Target, a gamma-glutamylcyclotransferase family protein from Bacillaceae: MKKTVLVFVYGSLLKDEVNHYMMKNYPCLAENVWIYGRLFDARLEYPFLIIDDHKKVLGELYEVPVIDVPILDEFEDYNPIGTDNLYERKVVTVHKEDKTWEAFVYVCNQEEMLVNEIMEDSWRAFRNKPISHS

Starting minibinder: MSYRELLERYIEAASRILSKGYPGIDAEKILETLRRARDGEFSDESREAFKEQLEAVYEYVDSDDPEAMEDAVLLGSMILSILEKDEASR

Predicted starting complex, target first:
Amino acid sequence: MKKTVLVFVYGSLLKDEVNHYMMKNYPCLAENVWIYGRLFDARLEYPFLIIDDHKKVLGELYEVPVIDVPILDEFEDYNPIGTDNLYERKVVTVHKEDKTWEAFVYVCNQEEMLVNEIMEDSWRAFRNKPISHS
Amino acid sequence: MSYRELLERYIEAASRILSKGYPGIDAEKILETLRRARDGEFSDESREAFKEQLEAVYEYVDSDDPEAMEDAVLLGSMILSILEKDEASR
């Protein structure tokens, strides 16, 4: 029997984002789900997340076979026995309306990446915002 | 990092996790089998021991405890990594 876990994604793995191909064969259980957290842009093509109970971050929820979790870890450059990972894998509560799920999420582990807080509630909303100099 | 060095780190991480105590998981069997893999002594008995323990570890993936879920995935990924490497060498 193949066991699965849930994974919450919020950046380049989202539908219509550059790395979504990694999730293509996994069922998307829910879209427009959210967690308590804050997003940051370090002028890269992907955001950084921290857990925080004052804001919400929108994302998508996927069902991933446990055997495939190391593939995602490698993509995120996360070594569970390492000390200098860019991201850490954590378990969070994911919400939509009256439903909740426990899911893995990759959170920022490098304070220097917390350069510019994203005020929008999703990476997609931030990325699609017109450039402003004000 | 060499494969031997990776397995030494696996043993350290597994020791820390298994010291917490997880009913149904045989800590000494997992650690002994990891050491056999590190030392180039991974046998058919070692493979069967890992297959048995993988099932026990995965019972914790559905746990209500986030720490147990994280520990189960880490232990499981170590075991699977070694099983897959052994299968590829056949």

All structures and binding effects described here were predicted by computation, and none was measured in a laboratory.

## Variant 1: Val73→Asp

Introduced into the binder, Val73→Asp lowered the predicted affinity. Val73, on helix 4, had rested against target Val69 and Phe104, whereas the variant could not be placed on the target with confidence. Burying a carboxylate against these nonpolar side chains was probably costly. The starting design remained the current lead.

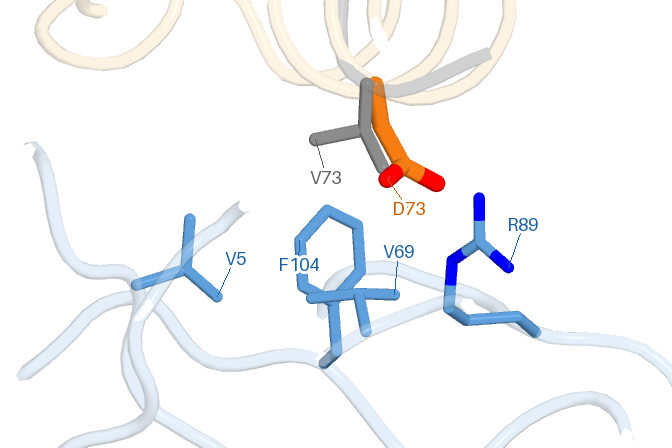
Val73→Asp laid onto the earlier design's pose, with the old side chain gray, the new one orange, and target Val5, Val69, Arg89 and Phe104 blue. These views use one predicted model apiece and draw its polar contacts as dashes; only those that persist from model to model count as bonds in the text.

## Variant 2: Leu80→Glu

The next replacement, Leu80→Glu, helped predicted binding. Both side chains lay against target Ile67 from helix 4, so the contacts did not explain the gain. Glutamate may have kept that contact through its methylene groups while offering a charged tip to solvent. This variant became the current lead.

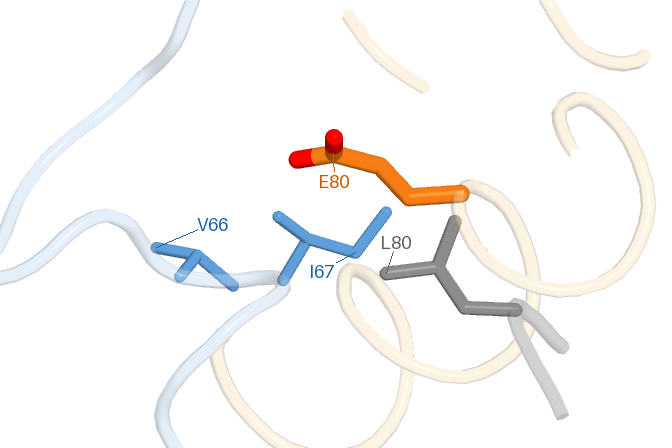
Leu80→Glu beside target Val66 and Ile67.

## Variant 3: Gly76→Trp

The Gly76→Trp replacement hurt modelled binding and was discarded. Gly76, on helix 4, had only grazed target Val66, and with tryptophan no reliable binding arrangement emerged. There was probably too little room for an indole ring.

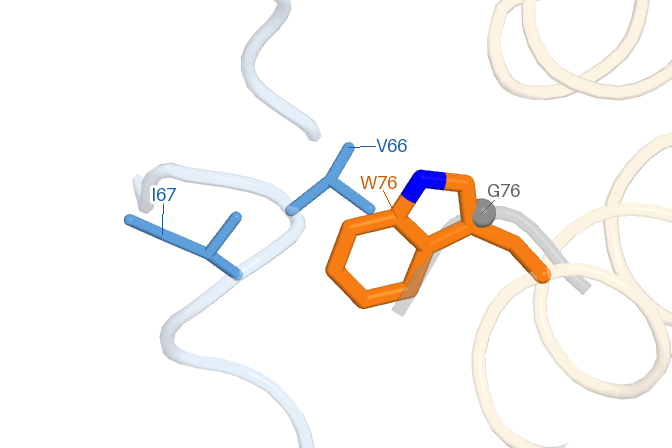
Gly76→Trp with target Val66 and Ile67.

## Variant 4: Arg16→Glu and Leu74→Asp

When Arg16→Glu and Leu74→Asp entered the current lead, predicted binding improved, and both were carried forward. Position 16, on helix 1, had no consistent target contact before or after. On helix 4, position 74 exchanged packing against target Pro80 for a salt bridge with target Arg89. That charge pair was a plausible source of the gain, but neither replacement was tested alone.

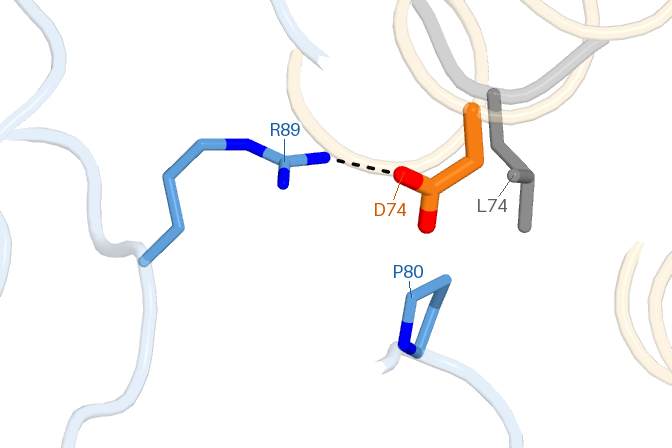
Leu74→Asp with target Pro80 and Arg89.

## Variant 5: Glu70→Trp

In brief, the prediction for Glu70→Trp was far worse. Glu70, on helix 4, had hydrogen-bonded to the backbone of target Val91 and lain against that residue and target Phe104. Tryptophan gave up these contacts and leaned on target Arg89 instead, suggesting that its bulky ring could not fit the same site. Glu70 was kept.

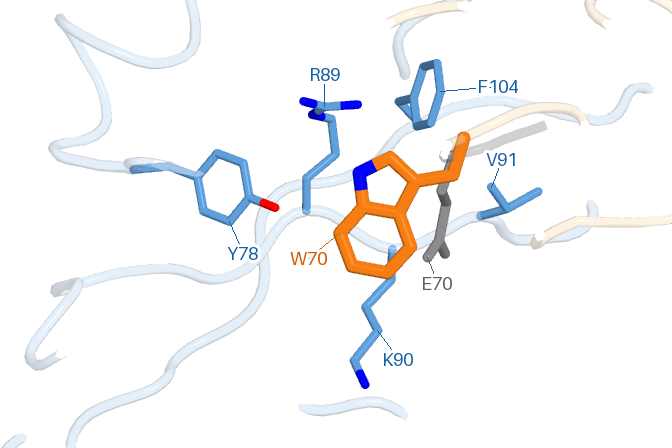
Glu70→Trp among target Tyr78, Arg89, Lys90, Val91 and Phe104.

## Variant 6: Val73→Asp

Introduced again, now into the updated lead, Val73→Asp severely compromised the computed affinity and was rejected. Valine had still contacted target Val69 and Phe104, and aspartate again left the binder without a dependable placement. The intervening replacements had apparently made this nonpolar patch no more tolerant of charge.

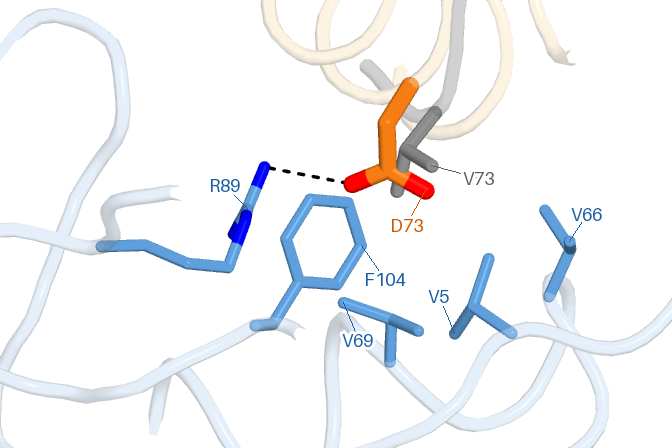
Val73→Asp among target Val5, Val66, Val69, Arg89 and Phe104.

## Variant 7: Ser77→Ala

Ser77→Ala came next, and it strengthened predicted binding. Both residues sat against target Val66 and Pro70 from helix 4. With the partners unchanged, the gain may have reflected removal of a hydroxyl from a nonpolar contact, or alanine's greater preference for helices. Ala77 joined the current lead.

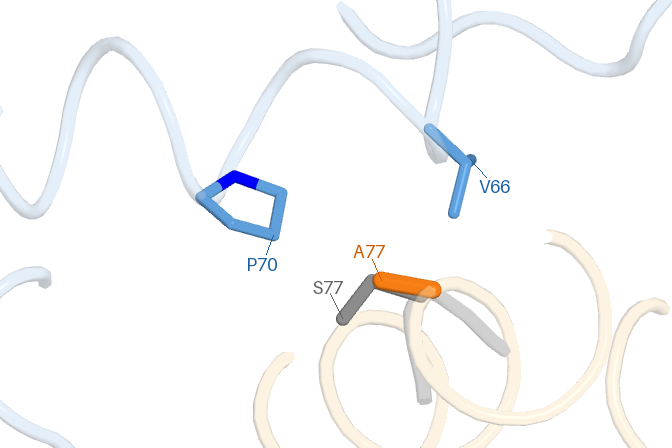
Ser77→Ala beside target Val66 and Pro70.

## Variant 8: Met69→Lys

The Met69→Lys replacement was about neutral for modelled binding and was not adopted. Lysine kept this helix 4 position's contact with target Val91 and also reached target Phe104, presumably using its long aliphatic stem much like methionine. Elsewhere, binder Glu84 lost a salt bridge with target Lys2, which may have offset any benefit.

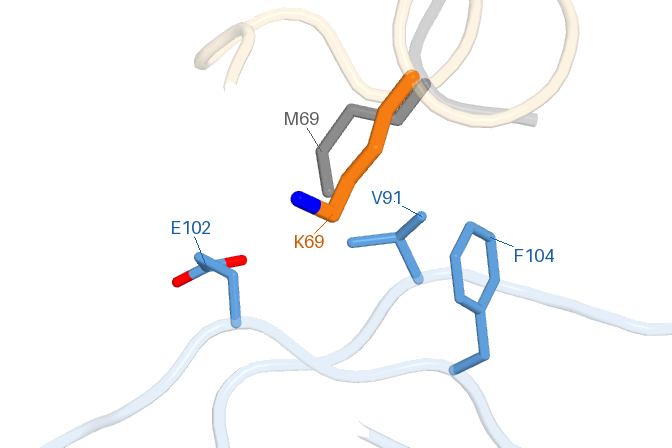
Met69→Lys with target Val91, Glu102 and Phe104.

## Variant 9: Val73→Tyr

When Val73→Tyr was introduced, predicted binding declined sharply. Valine's fit against target Val69 and Phe104 gave way to a complex that could not be modelled with confidence. Together with the aspartate results, this suggested a site suited to a compact, nonpolar side chain. Val73 stayed.

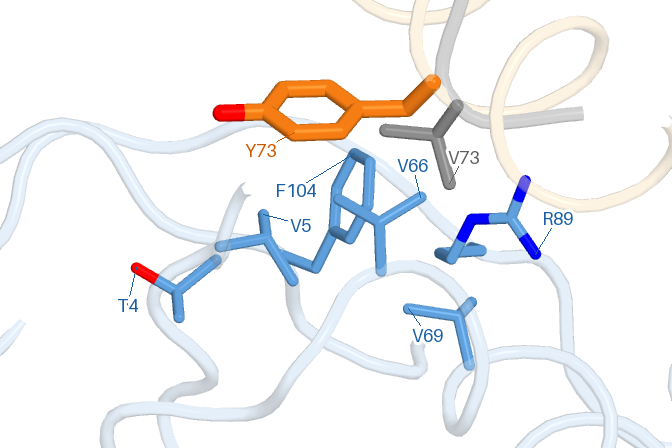
Val73→Tyr among target Thr4, Val5, Val66, Val69, Arg89 and Phe104.

## Variant 10: Tyr58→Phe

The predicted effect of Tyr58→Phe was, in a word, neutral. Either ring on helix 3 lay against target Lys3 and Val66, so the hydroxyl appeared dispensable. Binder Glu80 gained a hydrogen bond to the backbone of target Ile67 without a clear net benefit, and the current lead kept Tyr58.

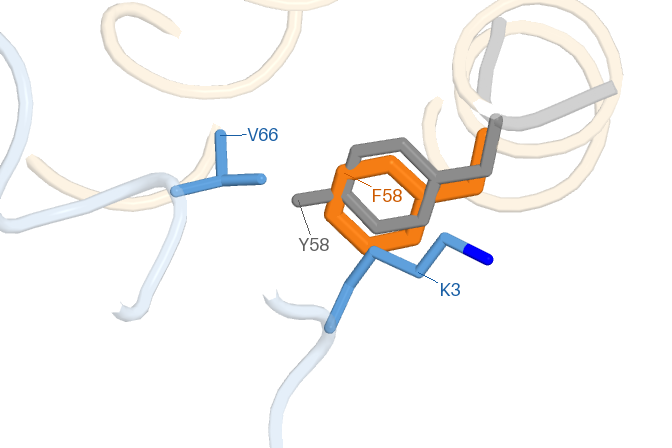
Tyr58→Phe beside target Lys3 and Val66.

## Variant 11: Pro66→Leu

Placed in the binder, Pro66→Leu reduced the expected affinity and was dropped. Leucine preserved the contact from helix 4 to target Val91, and binder Met69 gained one with target Phe104, so the contacts left the decline unexplained. Proline's rigidity may have helped to shape this end of the helix.

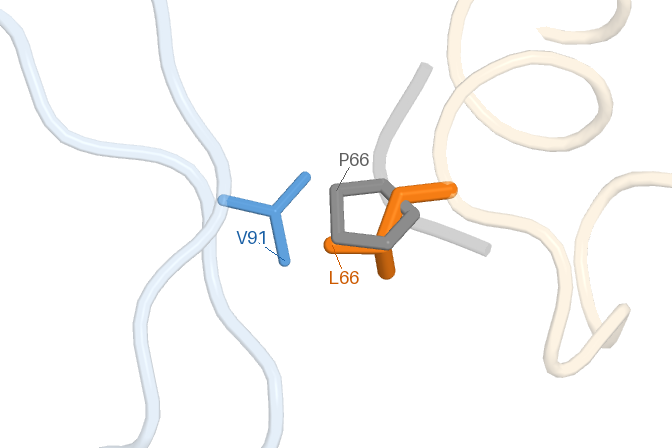
Pro66→Leu beside target Val91.

## Variant 12: Glu70→Ser

The following replacement, Glu70→Ser, helped computed binding. In the current lead, Glu70 had touched target Val91 and Phe104 but no longer showed its earlier hydrogen bond. Serine stayed against Phe104 and hydrogen-bonded to target Arg89, including through the backbone; its short polar side chain probably suited this close approach. Binder Met69 also gained contact with target Phe104, while binder Tyr58 lost contact with target Val66. Ser70 was carried forward.

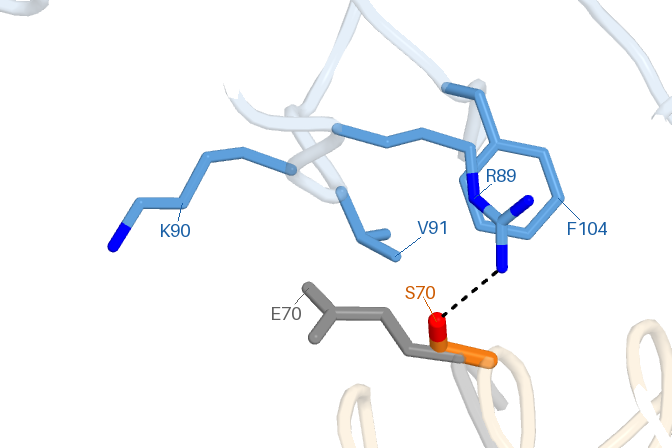
Glu70→Ser among target Arg89, Lys90, Val91 and Phe104.

## Variant 13: Ser81→Asn

The Ser81→Asn replacement left predicted binding about the same and was not retained. Both small polar residues merely brushed target Ile67, consistent with a peripheral position on helix 4.

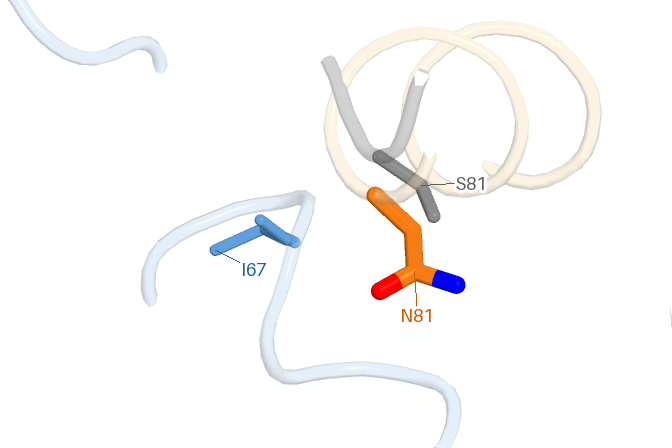
Ser81→Asn near target Ile67.

## Variant 14: Val61→Phe

When Val61→Phe was made in the current lead, modelled binding declined. The ring on helix 3 kept valine's contact with target Lys3 and added target Val66. Binder Glu80 also gained contact with Val66 and a hydrogen bond to the backbone of target Ile67. However, binder Asp62 lost its salt bridge with Lys3, which may have outweighed these additions. Val61 was kept.

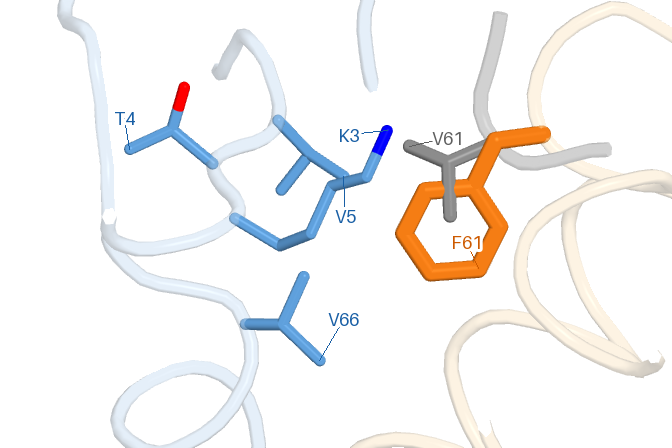
Val61→Phe with target Lys3, Thr4, Val5 and Val66.

## Variant 15: Ala77→Leu and Glu80→Leu

Taken together, Ala77→Leu and Glu80→Leu were far worse for predicted binding, and neither was kept. Leu77 reached target Val69 as well as Val66 and Pro70, while Leu80 only skimmed target Ile67. Binder Ser70 lost its hydrogen bonds to target Arg89, and binder Val73 lost contact with target Val69. The larger residue at 77 may have wedged helix 4 out of place, but its effect could not be separated from the return to leucine at 80.

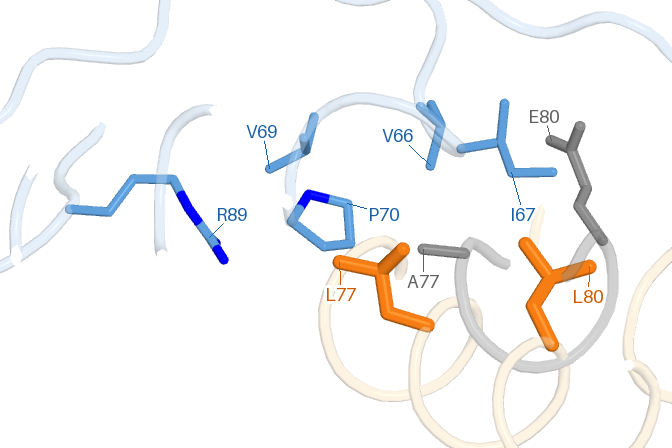
Ala77→Leu and Glu80→Leu with target Val66, Ile67, Val69, Pro70 and Arg89.

## Variant 16: Ser70→Asp and Ala77→Val

Introduced jointly, Ser70→Asp and Ala77→Val gave a much lower predicted affinity and were discarded. Asp70 remained against target Phe104 but traded serine's hydrogen bonds to target Arg89 for a salt bridge. Val77 kept alanine's partners, target Val66 and Pro70.

Elsewhere in the binder, Met69 shifted from target Phe104 to Glu102, Glu84 left target Ile67, Tyr58 regained target Val66, and Asp74 was no longer near the like charge of target Asp73. Lost hydrogen bonding or crowding by the branched valine could have been responsible, but neither replacement was isolated.

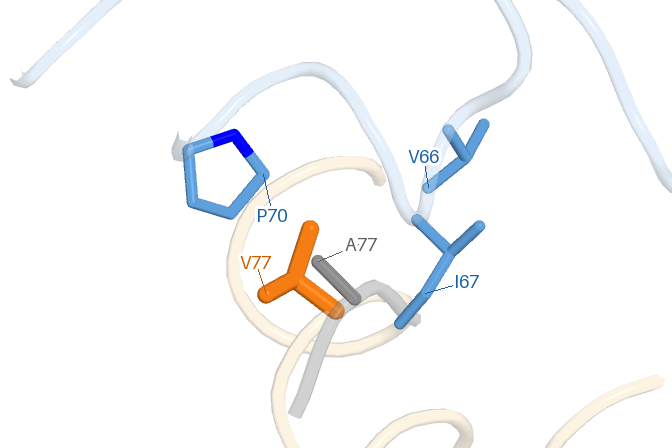
Ala77→Val with target Val66, Ile67 and Pro70.

## Variant 17: Val73→Leu and Glu84→Ile

The pairing of Val73→Leu with Glu84→Ile greatly hurt predicted binding and was rejected. On helix 4, Val73 had contacted target Val69 and Phe104, and Glu84 target Ile67; the variant yielded no trustworthy arrangement on the target. Even leucine may have been too large at position 73, although Ile84 could also have caused the loss.

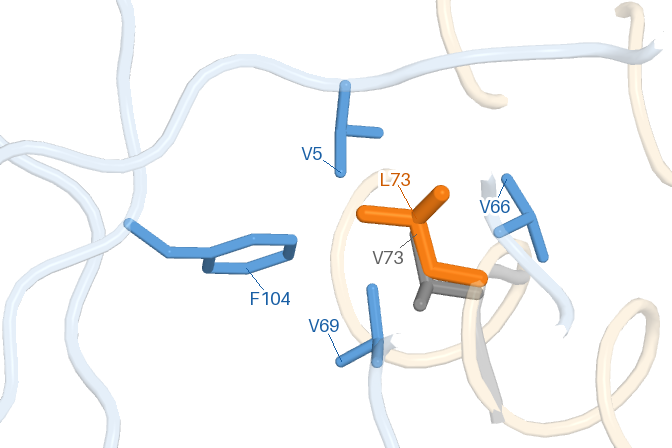
Val73→Leu laid onto the earlier design's pose, with target Val5, Val66, Val69 and Phe104.

## Final design

The best design overall was variant 12, carrying Arg16→Glu, Glu70→Ser, Leu74→Asp, Ser77→Ala and Leu80→Glu. Its predicted binding was far better than that of the starting design, and its interface was modelled with confidence.

Final sequence: MSYRELLERYIEAASEILSKGYPGIDAEKILETLRRARDGEFSDESREAFKEQLEAVYEYVDSDDPEAMSDAVDLGAMIESILEKDEASR

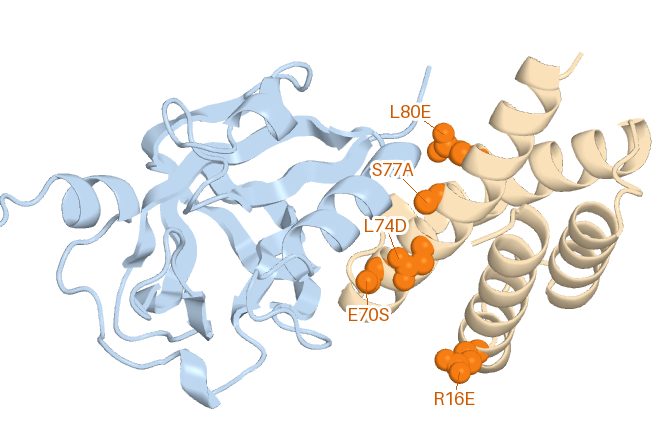
The whole final complex, with the target pale blue, the binder pale orange, and side chains that differ from the start as orange spheres.

## What the predictions favored

The predictions favored an interface carried mainly by binder helix 4, with compact nonpolar residues at its centre: Val73 against target Val69 and Phe104, and Ala77 against target Val66 and Pro70. Target Arg89 was best met by a small hydrogen-bonding serine at 70 and an aspartate at 74, although the latter was tested only alongside Glu16. Binder Pro66 and Met69 covered target Val91, with lysine tolerated at 69, and glutamate was preferred to leucine at 80, beside target Ile67. Helix 3 engaged target Lys3 through an aromatic ring at 58, a modest-sized valine at 61 and a salt bridge from Asp62.

The predictions disfavored charge or a large ring at binder position 73, bulky aromatics at 61, 70 and 76, and leucine in place of Pro66. Larger residues at 77, aspartate at 70, leucine at 73 and isoleucine at 84 also fared poorly, though only in paired replacements. Overall, the modelled target surface favored small, closely fitting side chains flanked by polar partners over added hydrophobic bulk.